The binder covered a largely helical surface of a recombinase domain-containing protein from an unclassified Caldilineaceae bacterium. Aromatic and aliphatic side chains lay exposed there, bordered by arginines and by a loop carrying an aspartate. The binder, a 66-residue miniprotein, met this surface with two helices.

Target sequence: MRTFDSQPSEYGQVPEVSHADRVRAALRMRSWQLKTYAQAAGQLNAAGILTATGKQWTAGNLRAYTRRHGIPRHECLDHPPPLWDGSPERALENTPSYEAIVRCIEHGSLAQHAALRQRIRREPAVRTLVRRVSEDNLNHPYDAFSYGFWFQYAKHA

Starting binder sequence: MEKRRKFLLLFVKSMEEWIRRKLERDLESGRLTEEEVERQRESEKEKLEDMVEEELEEIEEEEEEQ

A model of the two together, with the target as the first chain:
Amino acid sequence: MRTFDSQPSEYGQVPEVSHADRVRAALRMRSWQLKTYAQAAGQLNAAGILTATGKQWTAGNLRAYTRRHGIPRHECLDHPPPLWDGSPERALENTPSYEAIVRCIEHGSLAQHAALRQRIRREPAVRTLVRRVSEDNLNHPYDAFSYGFWFQYAKHA
Amino acid sequence: MEKRRKFLLLFVKSMEEWIRRKLERDLESGRLTEEEVERQRESEKEKLEDMVEEELEEIEEEEEEQ
């Protein structure tokens, strides 16, 4: 909301809540980081929170929508393999960021953890990055257990 | 490849503990009810079992090729 001073708000009213903001809030309220896209889509549909055109959510269109509108659940939570939406032919183009690995380890679904495990086995660049991310966070106040596992796994894989 | 079975078992144990801790935090914070935790636990268990079965089959196929 950037109604500074003059134009938008001098004749306007309270700032609008965009459809994207309503979806973001609804997803947070339902703890969607603990659910698949299909489960999250089903819960939005059941609550009557539909697409901008009044249609039902699917796993696919919810995923596309949240990506397009900057509603990151966590990049590590995308399904199915590979973890970051890359095909095998595009694995190099989809190397995960440091932050994506942090989100996966701390908040990822089981499927995302399984995908990360497979990428560590197959892709030295991902293995090296996971080792570094994990080593940097071995003293994490809540997730040291997880970072310890991933550090050992990436180191010895 | 025998190490692959060992690492698979370690991964499974780690994921069981990760799931347990994550659901415990969600219950304590009020993000999930006890019913939602139970449903999610069973769902995650099934996914984990499916993943393990697929990898064990892959491991056996690779060993038979030797």
């Amino acid at each position: 909301m950037r109604t500074f001073d003059s134009q938008p708000s001098e004749y306007g009213q309270v700032p609008e809540v965009s459809h994207a903001d309503r979806v973001r809030a609804a997803l947070r309220m339902r703890s969607w980081q603990l659910k698949t896209y299909a489960q999250a889509a089903g819960q939005l549909n059941a609550a009557g929170i539909l697409t901008a055109t009044g249609k039902q959510w699917t796993a696919g269109n919810l995923r596309a929508y949240t990506r397009r509108h900057g509603i990151p659940r966590h990049e590590c939570l995308d399904h199915p393999p590979p973890l970051w939406d890359g095909s095998p032919e595009r694995a190099l183009e989809n190397t995960p960021s440091y932050e994506a690995i942090v989100r996966c380890i701390e908040h990822g679904s089981l499927a995302q953890h399984a995908a990360l495990r497979q990428r560590i086995r197959r892709e030295p660049a991902v293995r090296t990055l996971v080792r570094r991310v994990s080593e940097d966070n071995l003293n994490h106040p809540y997730d040291a257990f997880s970072y310890g596992f991933w550090f050992q796994y990436a180191k010895h894989a | 490849m025998e190490k692959r079975r060992k690492f698979l078992l370690l991964f499974v144990k780690s994921m069981e503990e990760w799931i347990r801790r994550k659901l415990e935090r969600d219950l304590e914070s009020g993000r999930l009810t006890e019913e939602e935790v139970e449903r999610q636990r069973e769902s995650e268990k099934e996914k984990l079992e499916d993943m393990v079965e697929e990898e064990l089959e892959e491991i056996e196929e690779e060993e038979e090729e030797q």

All structures and binding outcomes here were computed, and none was measured. Each mutant was built on the best design so far, called the reference, and compared with it. Residues mentioned below with numbers up to 66 belong to the binder, and those with higher numbers to the target.

At the start, the binder's first helix laid F7, F11, M15 and W18 across the target, with F11 among H113, A114, R117, F149 and W150. The second helix put L48 and M51 against L110 and paired E55 with R117.

## Mutant 1: W18I

The W18I mutant was predicted to bind far more avidly than the starting design. In the first helix, W18 had rested on H107 and H113, whereas I18 lay against F145 and S146. The binder shifted, and K22 gained a hydrogen bond to the backbone of E106. Removing the bulky indole probably let the helix settle more favorably. This mutant became the reference.

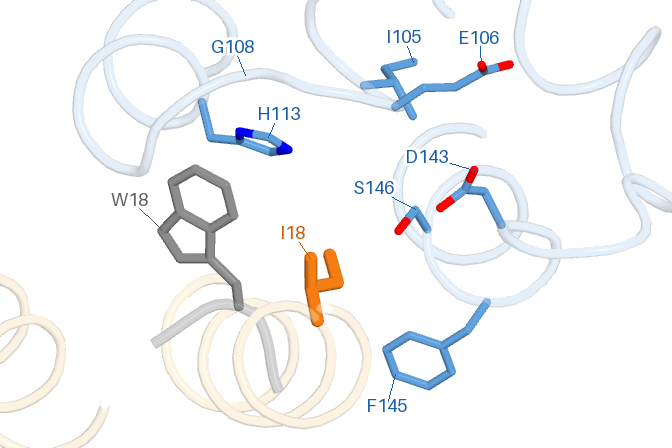
W18I near target E106, H113, F145 and S146, with the old side chain gray, the new one orange and target residues blue. The close-ups each come from a single predicted structure, whose polar contacts are dashed; the text counts only contacts that most of the models share.

## Mutant 2: F7M and E44L

In the model, F7M with E44L appeared to boost binding. M7 kept the phenylalanine's contacts with Y153, H156 and A157. On the second helix, E44 had only grazed L110, but L44 packed against both L110 and W84 in a shifted pose. Replacing a charge beside nonpolar residues plausibly helped, although neither mutation was tested alone. Both were carried forward.

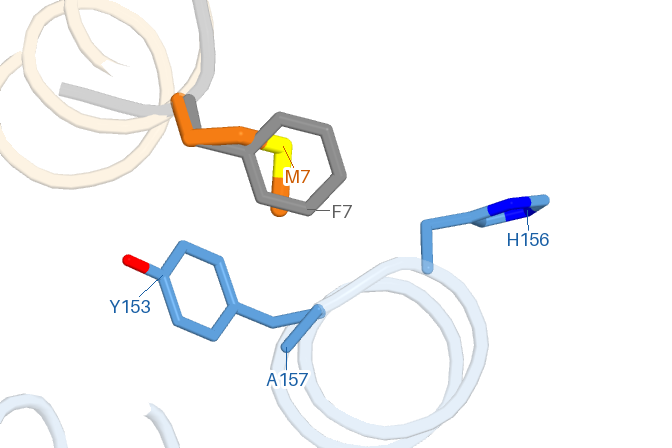
F7M beside target Y153, H156 and A157, with the old binder laid onto the new pose.

## Mutant 3: L8E

Predicted binding by the L8E variant trailed far behind the reference. L8, in the first helix, had scarcely reached R117. E8 formed a salt bridge with it and a hydrogen bond to Y153, and E55 gained a salt bridge with R121. However, the binder moved, F11 lost H113 and A114, and R4 left R121. The new polar contacts apparently could not repay the lost packing, and L8 stayed.

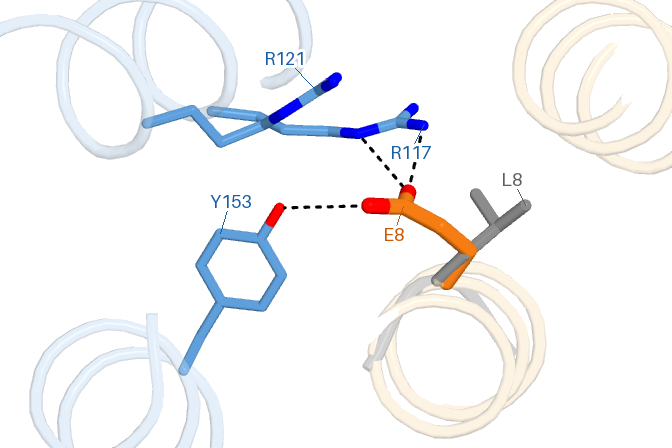
L8E with target R117, R121 and Y153, the old binder superposed on the new pose.

## Mutant 4: L8I and F11M

The calculation for L8I with F11M suggested much poorer binding. No reliable pose emerged, so the new contacts were unknown. Methionine may have filled the central site of F11 less well than a flat ring, but the branched isoleucine could also have contributed. Neither was kept.

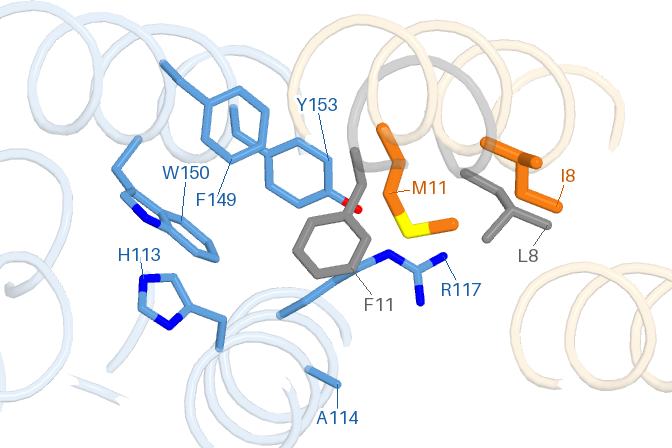
F11M and L8I placed on the earlier pose, near target H113, A114, R117, F149, W150 and Y153.

## Mutant 5: E2S, R4D and S14G

The E2S, R4D and S14G variant was predicted to bind better. R4 had sat against R121, positive beside positive, and D4 turned that encounter into a salt bridge. Position 2, in a loop, made no steady contact either way, while G14 only brushed F145 and F149 where serine had packed on F149. As the pose adjusted, K3 reached A157, L8 packed on R117, and M7 gained a backbone hydrogen bond to Y153. Charge reversal was the likeliest explanation, though it was not isolated. All three entered the reference.

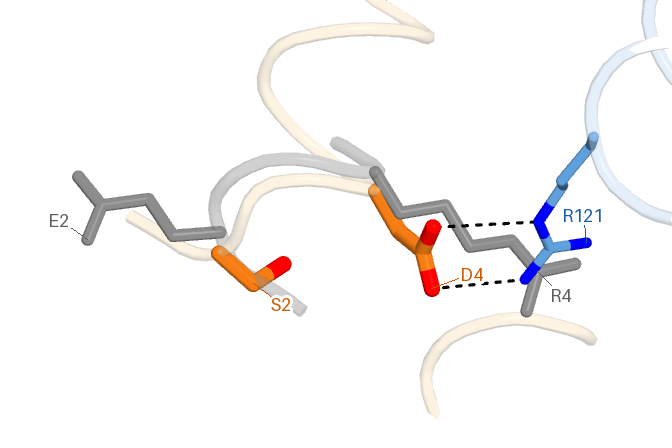
R4D and E2S with target R121, the old binder overlaid on the new pose.

## Mutant 6: D4R, M7Q and G14S

The D4R, M7Q and G14S mutant was expected to bind far less avidly, and it could not be placed with confidence. It gave up the salt bridge to R121 and put a polar amide where methionine had packed on Y153, H156 and A157. Earlier designs had tolerated R4 and S14, which cast suspicion on Q7 without proving it responsible. The reference stood.

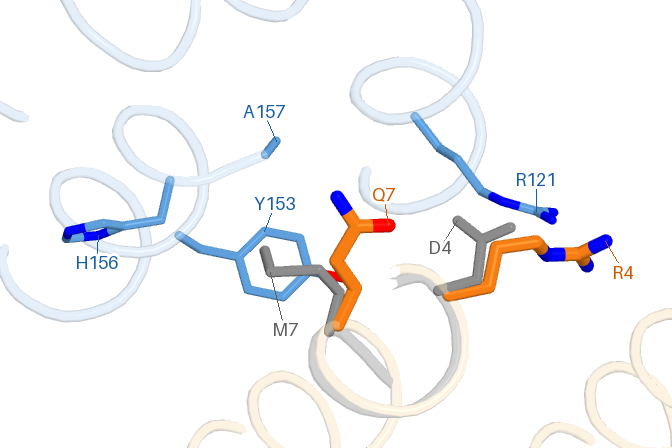
M7Q and D4R modelled on the earlier pose, beside target R121, Y153, H156 and A157.

## Mutant 7: R41M and E55T

Computationally, R41M with E55T appeared to compromise binding severely. Position 41 had no steady target contact before or after. E55, however, had held a salt bridge to R117 and a hydrogen bond to Q118, whereas T55 lay against H156 in a different pose. A short, neutral side chain presumably could not anchor the second helix in the same way. Both mutations were dropped.

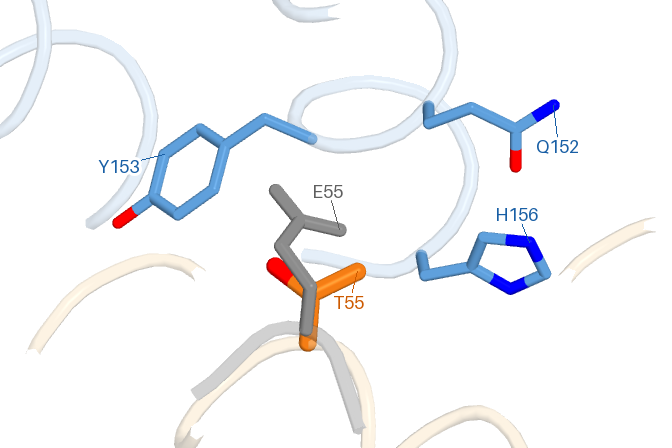
E55T near target Q152, Y153 and H156, with the old binder laid onto the new pose.

## Mutant 8: R25E, E46R and M51F

Modelled binding by the R25E, E46R and M51F variant fell far below the reference. R25 had packed on Y142, hydrogen-bonded to its backbone and paired with D143; E25 did none of this. M51 had touched A114, but F51 met R117, F149 and Y153 in another binding arrangement. Position 46 stayed out of contact. An acid near D143 or a large ring near A114 could each have dislodged the binder, and the mutant was discarded.

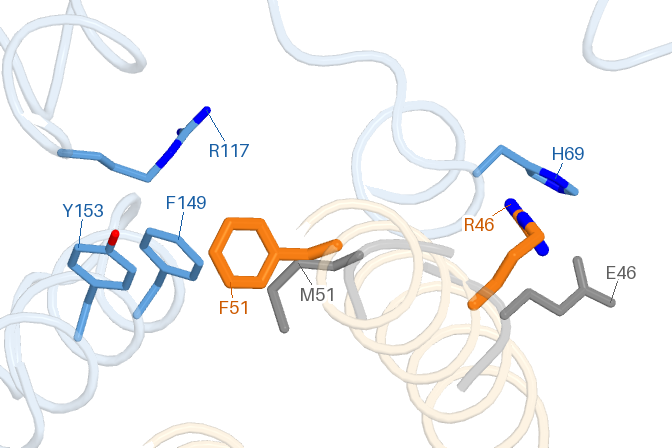
M51F and E46R with target H69, R117, F149 and Y153, the old binder superposed on the new pose.

## Mutant 9: D4E, I18M and Q40R

The prediction for D4E, I18M and Q40R suggested essentially unchanged binding. E4 retained the salt bridge to R121, and M18 covered F145, S146 and F149 as isoleucine had. Position 40 had no steady partner, and K3 lost A157 as the pose shifted. Preserving charge at 4 and nonpolar character at 18 seemed sufficient. The reference remained.

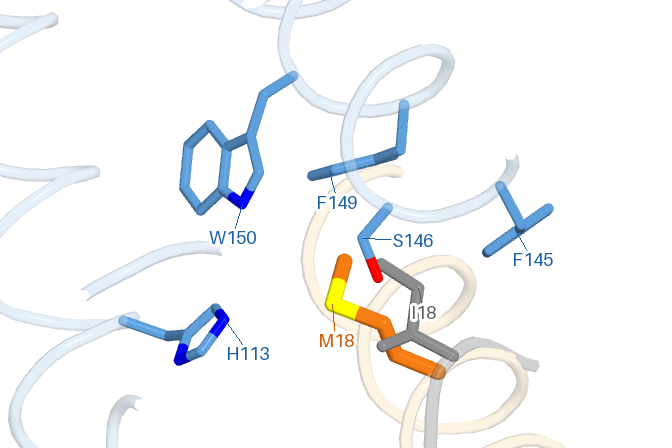
I18M among target H113, F145, S146, F149 and W150, the old binder overlaid on the new pose.

## Mutant 10: M51I and E58V

The M51I and E58V variant bound better in the prediction. With a shift in pose, I51 packed on both L110 and A114, where methionine had reached only A114. E58 had skimmed Q118 and R121, and V58 merely skimmed R121. A compact, branched side chain may have suited the nonpolar patch, though the credit could not be divided. This pair joined the reference.

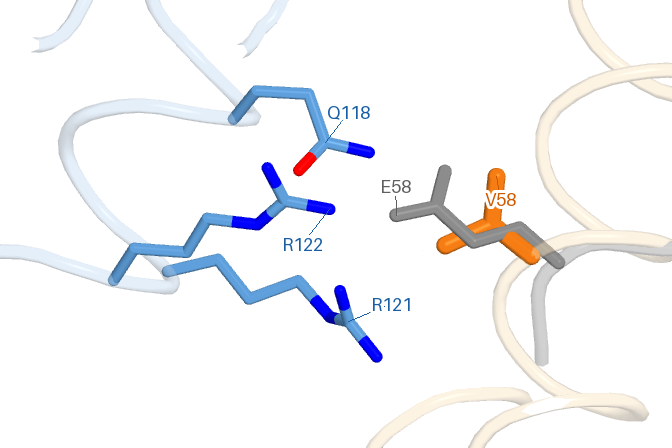
E58V near target Q118, R121 and R122.

## Mutant 11: M15Q and I59V

The M15Q and I59V mutant was predicted to bind less avidly. M15 had packed on L110, H113, F149 and W150. Q15 added a hydrogen bond to H113 but lost both F149 and W150, and L44 slipped off L110. V59 gave up faint contacts with R117 and R121. The amide was probably a poor exchange for nonpolar packing, and neither mutation was retained.

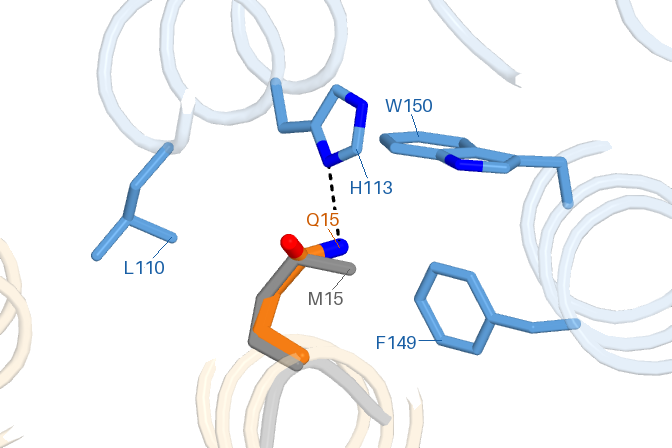
M15Q among target L110, H113, F149 and W150, with the old binder laid onto the new pose.

## Mutant 12: L8I, F11Y and L48N

In the model, L8I, F11Y and L48N appeared to weaken binding. I8 stayed on R117. Y11 hydrogen-bonded to the backbone of A114 and reached F149 but left H113, while N48 kept little of leucine's contact with L110. M15 also lost L110 and F149, and M7 its hydrogen bond to Y153. Added polarity on the packing face may have displaced the binder. The reference was unchanged.

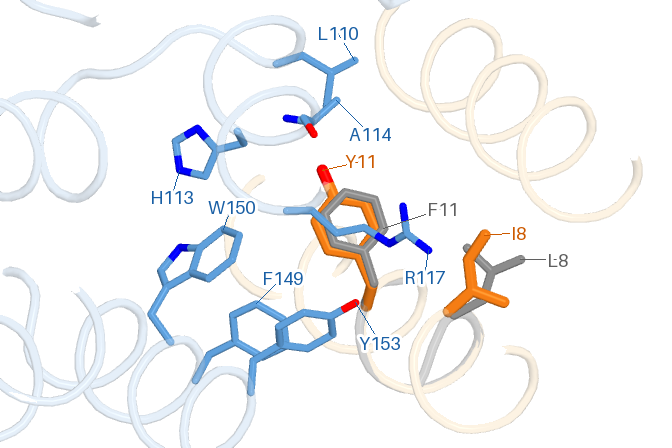
F11Y and L8I near target L110, H113, A114, R117, F149, W150 and Y153, the old binder superposed on the new pose.

## Mutant 13: G14M and R25W

Computed binding by the G14M and R25W variant trailed the reference. M14 packed on F145 and F149, which glycine had hardly touched. W25 rested on Y142 but lacked the arginine's backbone hydrogen bond and its salt bridge to D143. Elsewhere, F11 and I19 gained packing while K3, M7 and L44 lost contacts. The extra nonpolar surface apparently did not offset these losses, so both mutations were set aside.

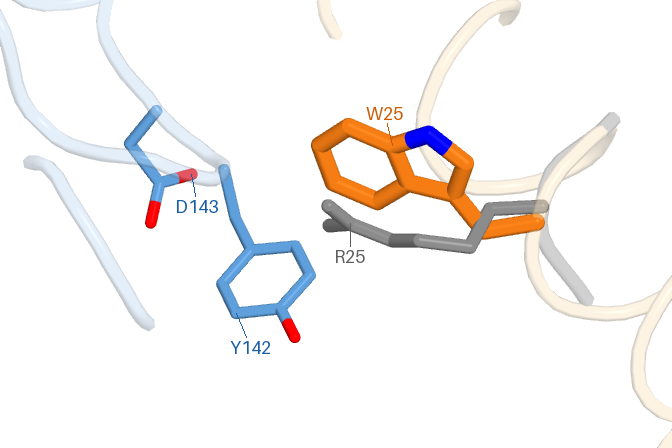
R25W beside target Y142 and D143, the old binder overlaid on the new pose.

## Mutant 14: L10I and R21D

The calculation for L10I with R21D suggested much poorer binding and gave no trustworthy pose. L10 had packed on Y153, and R21 on F145. Aspartate lacks arginine's long aliphatic stem, and both new residues favor helices less, but the cause remained uncertain. Neither was carried forward.

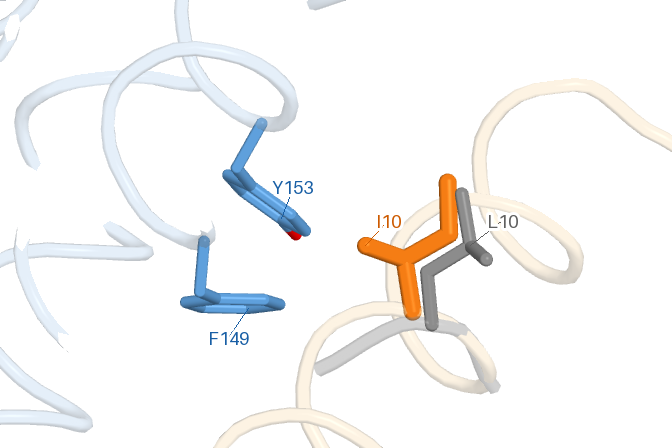
L10I placed on the earlier pose, beside target F149 and Y153.

## Mutant 15: F11W and E16R

The F11W and E16R variant was predicted to bind about as well as the reference. In a shifted pose, W11 kept all of the phenylalanine's partners and added L110 and F149, while position 16 had no steady contact. The site evidently had room for a larger ring, but the added contacts brought no clear gain, and F11 stayed.

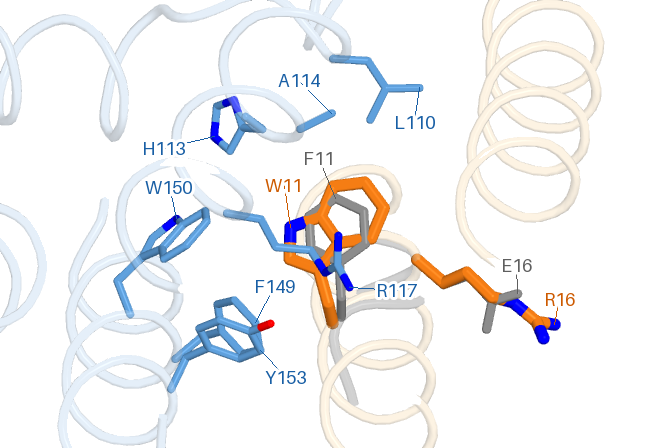
F11W and E16R with target L110, H113, A114, R117, F149, W150 and Y153, the old binder laid onto the new pose.

## Mutant 16: F11L and R25F

The F11L and R25F mutant was expected to bind far less avidly, and its pose was unresolved. It removed both the central ring and the arginine that had engaged Y142 and D143. Either loss could have mattered, and the reference stood.

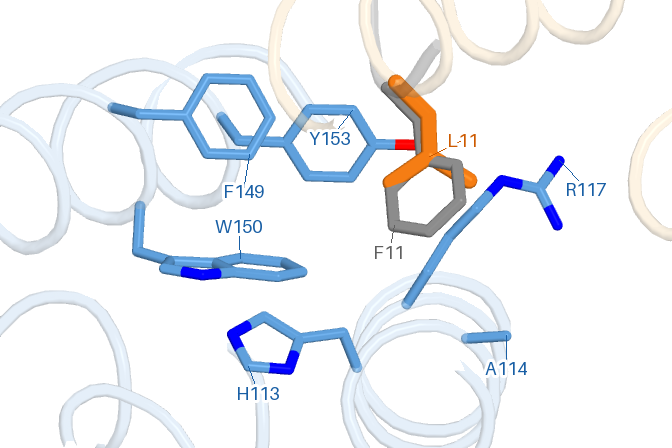
F11L modelled on the earlier pose, among target H113, A114, R117, F149, W150 and Y153.

## What the predictions favored

The best design was mutant 10, carrying E2S, R4D, F7M, S14G, W18I, E44L, M51I and E58V. Its interface was confidently modelled, and its predicted binding far exceeded that of the start.

Final binder sequence: MSKDRKMLLLFVKGMEEIIRRKLERDLESGRLTEEEVERQRESLKEKLEDIVEEELEVIEEEEEEQ

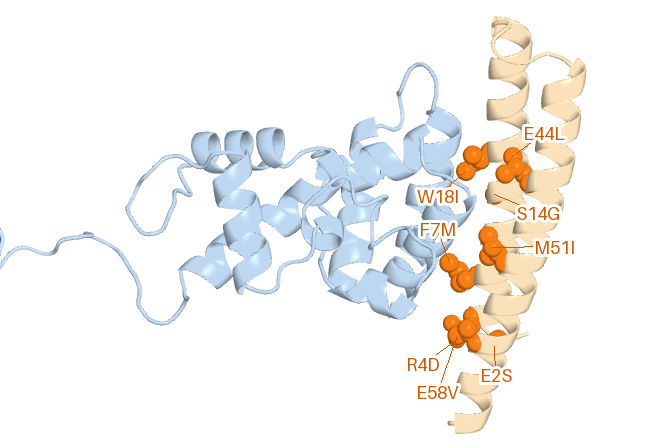
The final complex, with the target pale blue, the binder pale orange and side chains that differ from the start as orange spheres.

The predictions favored a nonpolar center. On the first helix, this meant phenylalanine or tryptophan at 11, methionine at 7 and 15, and isoleucine or methionine at 18, together covering H113, F145, F149, W150 and Y153. On the second, aliphatic residues at 44, 48 and 51 surrounded L110.

Around that center, they favored complementary charges: an acid at 4 for R121, E55 for R117, E62 for R121 and R122, and K22 and R25 for D143.

Changes to avoid included tryptophan at 18 and glutamate at 8, the only ones isolated by single mutations. Evidence from combined mutations also argued against losing the ring at 11, the arginine at 25 or the glutamate at 55, and against polar replacements on the packing face, even when they added a hydrogen bond.